# Fitting a nanobody to a Helicobacter GP-PDE domain-containing protein

An exposed phenylalanine marks this site on the target, a GP-PDE domain-containing protein from Helicobacter. It shares a helix with an arginine and another phenylalanine, near a polar loop.

Target sequence: MIIIGYYPIVSESFSKISDIEGIDNTQGLVWFDSSDDKMFFLSRFCLQNNVPYAVKIENIKDLLIYANLKAKYVLLQKSPEKYQKIAETYLLDTKILYIIEEIEEIEEIAKMGIDGVIFEQVLC

Starting nanobody (VHH) sequence: EVQLVESGGGLVQPGGSLRLSCAASGFTFSENFMYWVRQAPGKGLEWVATIETDGSNKYYVDSVKGRFTISRDNAKKSLYLQMNSLRAEDTAVYYCARYFVLRDPETGDPVIKEYRGQGTLVTVSS

Backbone model:
Amino acid sequence: MIIIGYYPIVSESFSKISDIEGIDNTQGLVWFDSSDDKMFFLSRFCLQNNVPYAVKIENIKDLLIYANLKAKYVLLQKSPEKYQKIAETYLLDTKILYIIEEIEEIEEIAKMGIDGVIFEQVLC
Amino acid sequence: EVQLVESGGGLVQPGGSLRLSCAASGFTFSENFMYWVRQAPGKGLEWVATIETDGSNKYYVDSVKGRFTISRDNAKKSLYLQMNSLRAEDTAVYYCARYFVLRDPETGDPVIKEYRGQGTLVTVSS
């Protein structure tokens, strides 16, 4: 299970962007809300330029689209079990991160077989 | 050496048309997204249009949608902007641009690079 943002585990940092200029001098994994990716311009720019990224999504359609656009992660706020089942059915390389606030949530998410968790403060 | 040379600007009346061209050299044109940007007198740079590597996807600022068409010819290493129904607010210096990402050799951090030509002036005036 991937765990991001919990000491003592060494994990990736994340840097939020809303446009391509936001990529400049980032020290973490680029991420954005799917609502900021107008006509998939940000995701396609990252793919073209070999910039790894994560995207916060709201629906299963976007999981399938962003997996084909080679997103490293998709970030979820709800229903991670539903998304994980689809990712496993189609053997997606994109990993699912469920957004959590407290370490105590990890056991229930692990029982669902979710790829990983990310602490909300990493995304701020 | 990377070079972008714009041409086709001029004086035109409102409602008129112009076709801008950009000749590119010194990089693999067919592997790069290409951009038109403009700078109106006394204003900052404004993004106008983007075209992806094979021309399959095109993006426009809302103020030019339906009036401007970006296109490319990868064999000629050329980028185009067909401007129809021109308005006074379209008056600007138009630039052909390339944006891409390099990695800082010491940190590995992404760095955005911009190459932009000298521009071509479009004046829309009655």

All structures and binding outcomes here are computed predictions, with no measurements behind them. Numbering is sequential along each chain rather than by an antibody scheme.

## Step 1: I112N

Problem: Is the I112N variant an improvement over the starting design?

Solution: No, predicted binding is far worse. In the binder's CDR3, Ile112 rests against target Ile23, Asp24 and Phe45, and its backbone hydrogen-bonds to Asp24. The variant cannot be placed reliably. This version of the loop may depend on that nonpolar contact, and isoleucine stays.

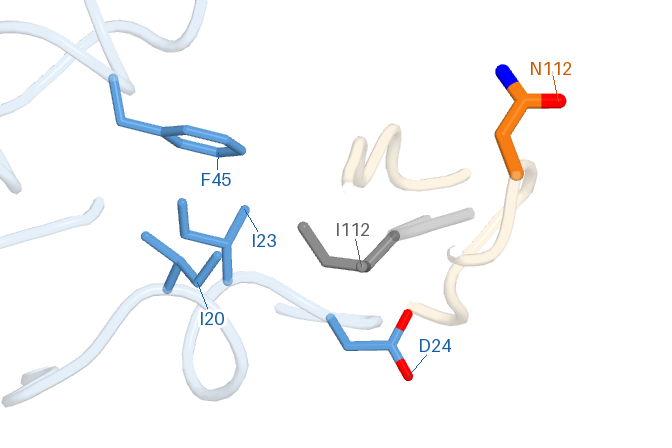
I112N laid onto the earlier pose, with the old side chain gray, the new one orange, and target Ile23, Asp24 and Phe45 blue. Dashes in these pictures mark polar contacts in a single prediction; the text counts only contacts that most of the models share.

## Step 2: Y59V and V111H

Problem: What do Y59V and V111H do to complex formation?

Solution: They are predicted to leave it about the same. In CDR2, Tyr59 touches target Met39 and Phe41, while valine reaches only Met39. In CDR3, Val111 grazes the target, while histidine contacts and hydrogen-bonds to its Asn25. Loss and gain may cancel, or both may matter little. Neither replacement is kept.

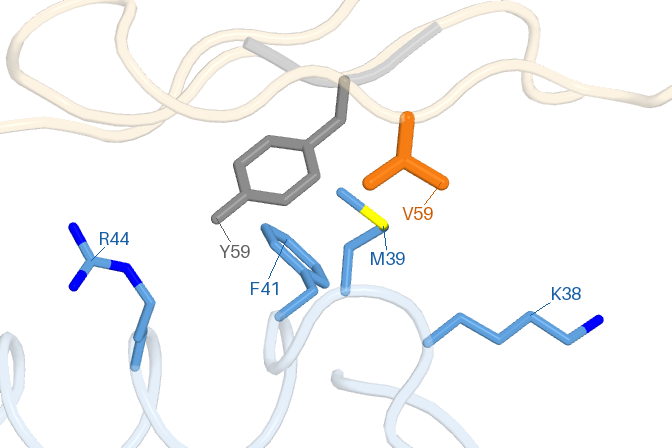
Y59V beside target Met39 and Phe41.

## Step 3: R103L

Problem: Is binding increased, decreased or unchanged by R103L?

Solution: Decreased, in the prediction. Arg103 in CDR3 hydrogen-bonds to the backbone of target Asn50. Leucine's side chain cannot donate such a bond, a plausible cause, though the variant's placement is uncertain. Arginine stays.

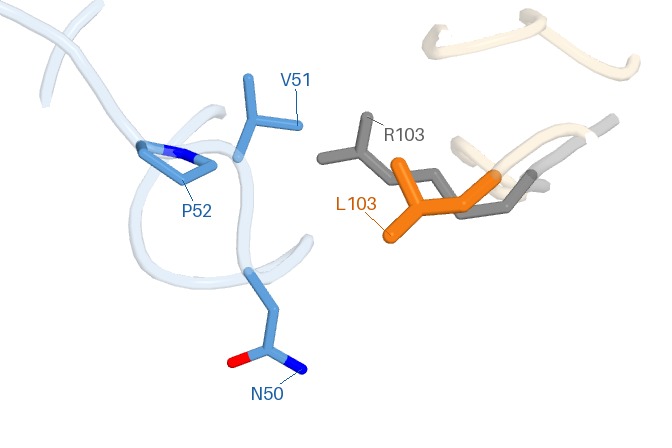
R103L near target Asn50, Val51 and Pro52.

## Step 4: V101I and I112V

Problem: Would V101I with I112V disrupt binding?

Solution: Yes, binding is expected to weaken. Val101 in CDR3 nestles among target Phe45, Asn49 and Val51, and binder Ile112 also meets Phe45. Enlarging one and shortening the other may spoil the fit, but no dependable model emerges and their effects cannot be separated. Both are dropped.

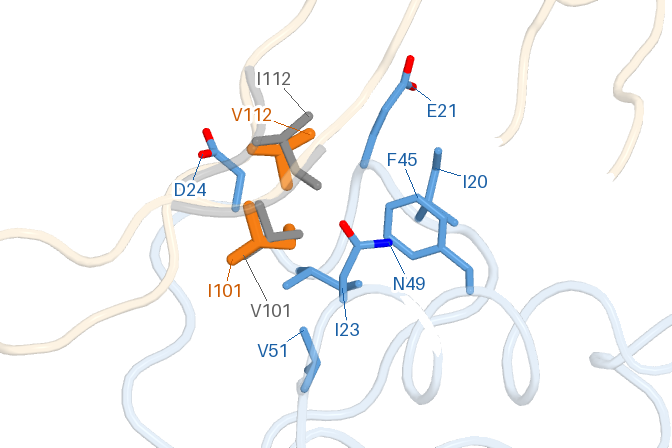
V101I and I112V among target Ile23, Asp24, Phe45, Asn49 and Val51.

## Step 5: P110N

Problem: Does P110N improve on the best design so far?

Solution: Yes, it is a predicted improvement. Pro110 in CDR3 lies against target Ile23 and Thr26 and shares a backbone hydrogen bond with Asn25. Asparagine keeps the Ile23 and Asn25 interactions and bonds to Thr26 through both backbone and side chain. Binder Val101 also gains contact with Ile23. Unlike proline, asparagine has a backbone NH and a polar side chain, which probably suit this target loop. P110N is carried forward.

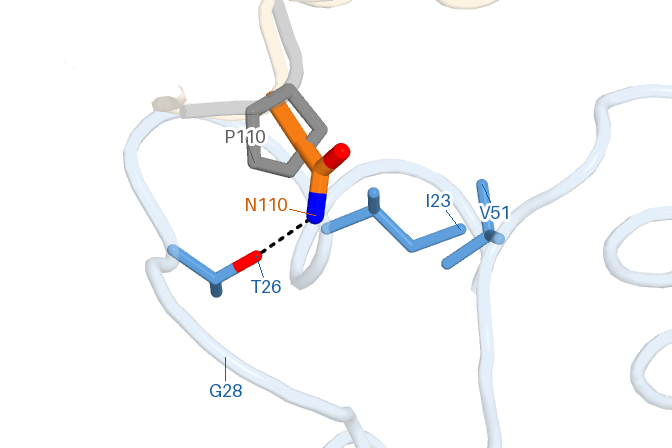
P110N beside target Ile23 and Thr26.

## Step 6: T53S and N110S

Problem: How does complex formation respond to T53S and N110S?

Solution: It is predicted to be strongly disfavoured. Thr53 in CDR2 only brushes target Gln48, whereas binder Asn110 bonds to target Asn25 and Thr26. Serine may be too short to reproduce asparagine's side-chain bond, but with paired replacements and no trustworthy structure, the cause stays open. Neither is kept.

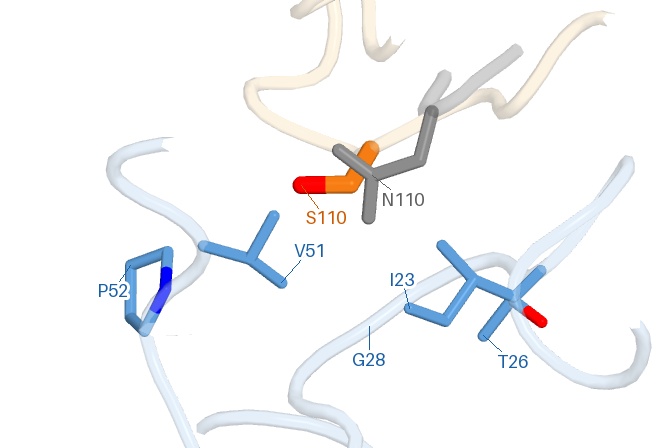
N110S near target Ile23, Thr26 and Gly28.

## Step 7: G108Y and I112E

Problem: Do G108Y and I112E raise binding, lower it or leave it unchanged?

Solution: They lower predicted binding sharply. In CDR3, Gly108 skims target Thr26, while Ile112 touches Ile23 and Asp24. The variant finds no convincing fit. Tyrosine could strain a turn that glycine allows, or glutamate could be repelled by target Asp24. The pair is set aside.

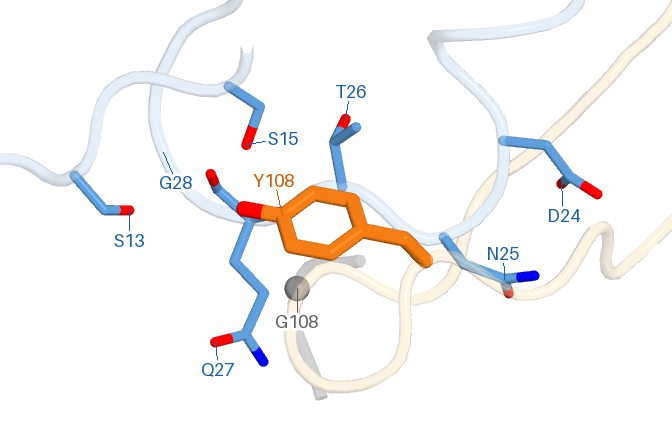
G108Y laid onto the earlier pose, near target Asn25, Thr26 and Gln27.

## Step 8: F33Y

Problem: Would F33Y disrupt binding?

Solution: Yes, modelled binding is weaker. Phe33 in CDR1 spans Phe41, Arg44, Phe45 and Gln48 on the target helix. Tyrosine retains only Gln48, although binder Ile112 picks up target Glu21. The added hydroxyl may be hard to bury against this aromatic patch, displacing the ring. Phenylalanine stays.

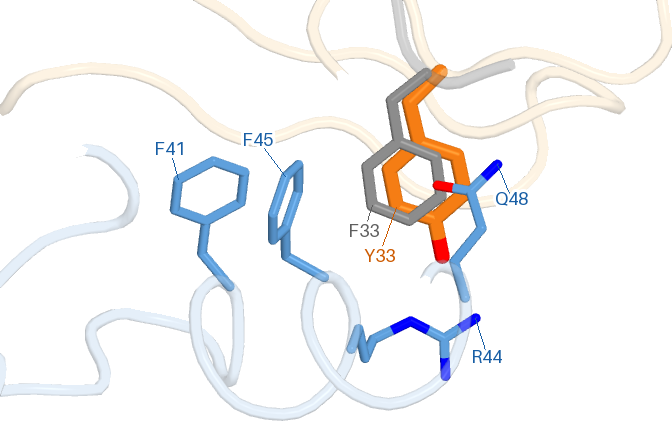
F33Y facing target Phe41, Arg44, Phe45 and Gln48.

## Step 9: E52Q

Problem: Is E52Q an improvement over the best design so far?

Solution: No, it is a large predicted setback. Glu52 in CDR2 forms a salt bridge with target Arg44. Glutamine has nearly the same shape but no charge, and its complex cannot be modelled with confidence. This suggests that the charge pairing matters, and glutamate stays.

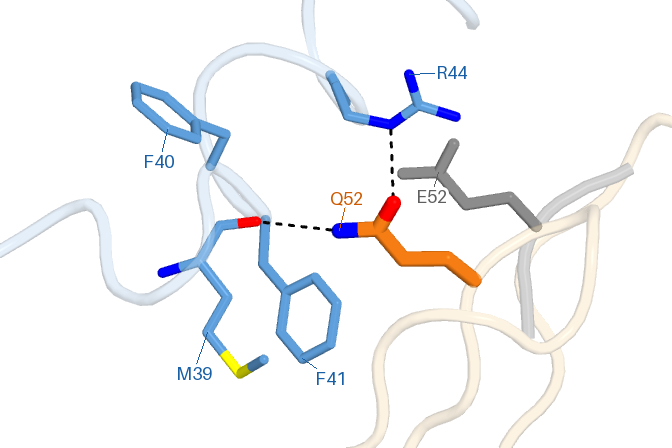
E52Q beside target Phe41 and Arg44.

## Step 10: T107N and N110Y

Problem: What is the effect of T107N and N110Y on complex formation?

Solution: It is predicted to be disfavoured. CDR3 position 107 keeps its backbone bond to target Gln27. Tyr110 keeps the backbone pairing and reaches target Val30 and Val51, but gives up the side-chain bond to Thr26. Binder Asp109 settles against target Asn25 and Thr26, while binder Tyr99 and Val101 lose Ile20 and Ile23, respectively. The bulky ring may shift the loop, though its effect is not isolated. Both replacements are dropped.

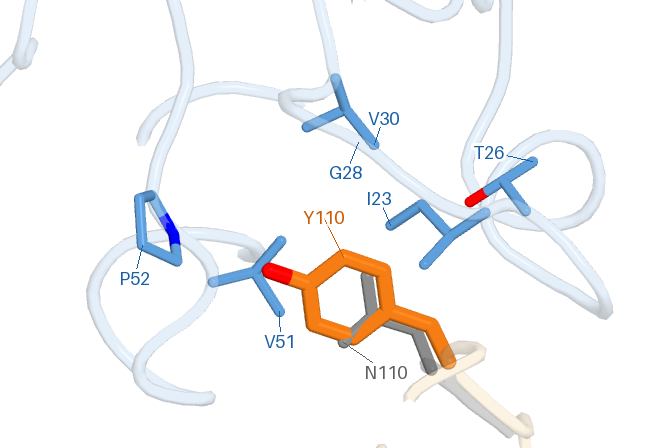
N110Y among target Ile23, Thr26, Val30 and Val51.

## Step 11: Y35M

Problem: Is binding increased, decreased or unchanged by Y35M?

Solution: Greatly decreased, by prediction. Tyr35 in CDR1 touches target Ile20 and Phe41, while methionine keeps only Ile20. Binder Tyr99 gains target Phe45, and Ile112 gains Glu21. These contacts alone do not explain so large a drop, though the rigid ring may help support its neighbours. Tyrosine stays.

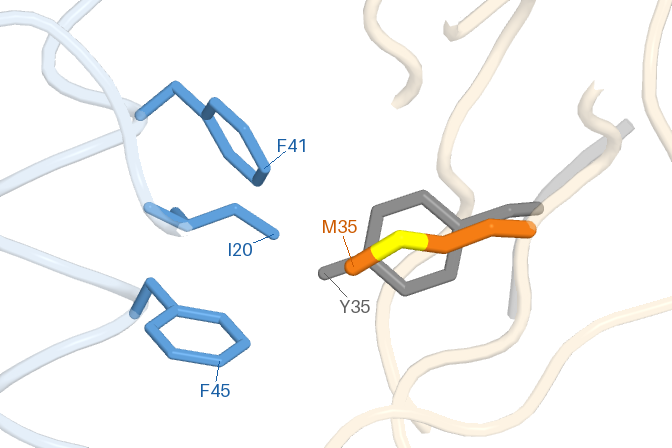
Y35M near target Ile20, Phe41 and Phe45.

## Step 12: I112N

Problem: Would I112N disrupt binding in the best design so far?

Solution: No, it enhances predicted binding. Asparagine gives up isoleucine's contact with target Ile23, keeps the backbone bond to Asp24, and adds side-chain bonds to the backbone of Ile20 and Asp24. Binder Thr53 and Tyr99 gain target Gln48 and Phe45, respectively, while Tyr35 loses Phe41.

The same replacement fares far worse in step 1, and the only sequence difference is P110N. Asn110 probably positions CDR3 so that the new amide can find partners. I112N is carried forward.

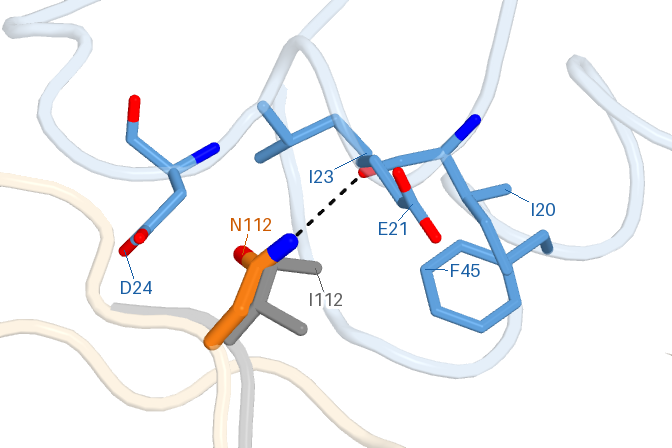
I112N beside target Ile20, Ile23 and Asp24.

## Step 13: V101L and D109G

Problem: Do V101L and D109G improve on the best design so far?

Solution: No, computed binding is far worse, with no reliable arrangement of the complex. Binder Val101 fits among target Ile23, Phe45, Asn49 and Val51, where leucine may be too long. Asp109 hardly meets the target, but glycine there could loosen CDR3. Either might be responsible, and neither is kept.

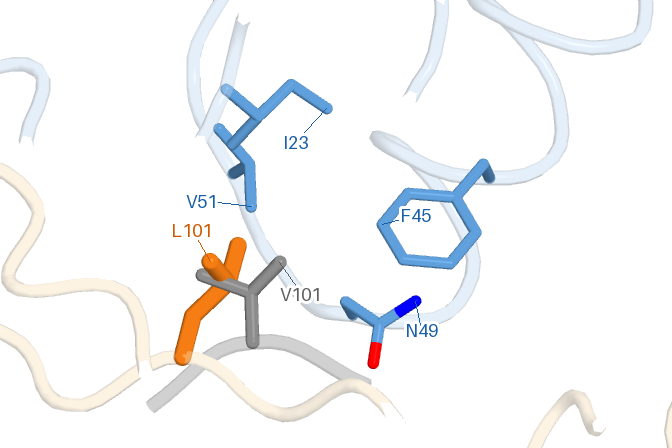
V101L among target Ile23, Phe45, Asn49 and Val51.

## Step 14: F33W and D109L

Problem: How do F33W and D109L affect complex formation?

Solution: It is predicted to be favoured. Trp33 preserves the contacts with target Phe41, Arg44, Phe45 and Gln48, offering a broader ring without tyrosine's hydroxyl. Leu109 leans on target Asn25, which aspartate only grazes. Binder Arg103 and Gly108 gain bonds to the backbone of target Gly28, and Arg103 meets Pro52, while Thr53 leaves Gln48. Fuller helix coverage, a better-seated CDR3 or both could explain the gain. The pair is carried forward.

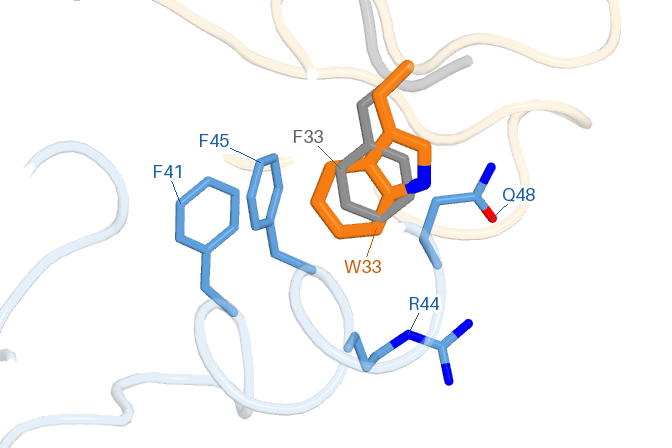
F33W facing target Phe41, Arg44, Phe45 and Gln48.

## Step 15: N112I

Problem: Does N112I raise binding, lower it or leave it unchanged?

Solution: It lowers predicted binding. Isoleucine touches target Glu21 and Asp24 and keeps its backbone bond, but cannot make asparagine's side-chain bonds. Binder Tyr99 also loses target Ile20 and Phe45, and Arg103 loses its bond to Gly28. With Asn110 present, Asn112 appears to help organise the wider loop, and it stays.

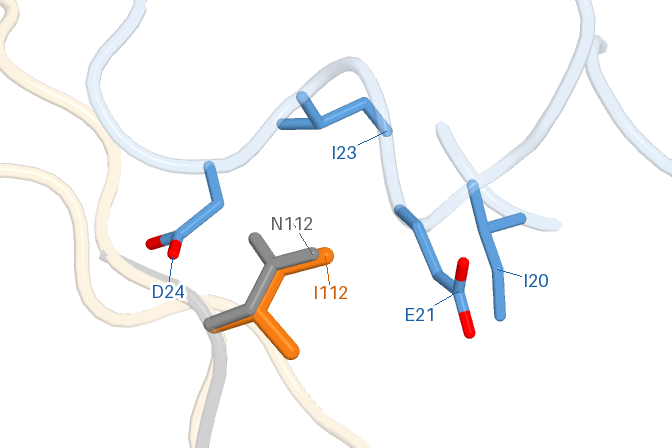
N112I beside target Ile20, Glu21 and Asp24.

## The resulting design

The overall best design comes from step 14 and carries F33W, D109L, P110N and I112N. Its predicted binding is far better than the starting design's, and its interface is modelled with confidence.

Final sequence: EVQLVESGGGLVQPGGSLRLSCAASGFTFSENWMYWVRQAPGKGLEWVATIETDGSNKYYVDSVKGRFTISRDNAKKSLYLQMNSLRAEDTAVYYCARYFVLRDPETGLNVNKEYRGQGTLVTVSS

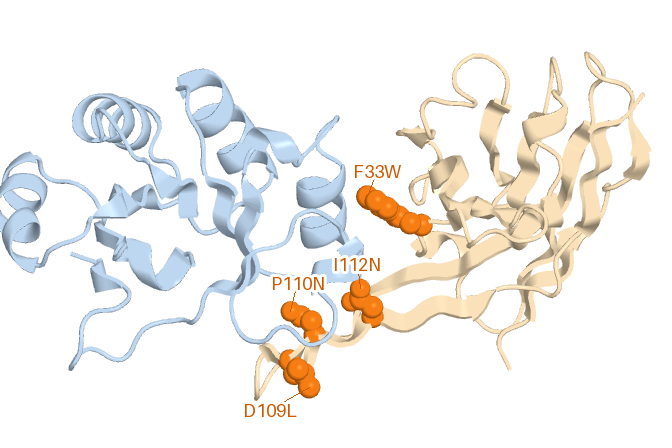
The final complex, with the target pale blue, the binder pale orange and the side chains that differ from the start as orange spheres.

## What this target wants from a binder

Against the target helix bearing Phe41, Arg44 and Phe45, the predictions favour tryptophan or phenylalanine at binder position 33, negatively charged Glu52 and compact Val101. They also favour Tyr35 over methionine, for reasons the contacts leave unclear.

Along the target's loops, they favour hydrogen-bonding side chains: Arg103, Asn110 and, once Asn110 is present, Asn112. Binder positions 59 and 111 appear more tolerant.

The predictions argue against tyrosine at 33, neutralising Glu52, leucine at 103 and combining Asn112 with Pro110. Larger residues at 101, serine or tyrosine at 110, tyrosine at 108 and glutamate at 112 also look risky, although each is seen only alongside another replacement.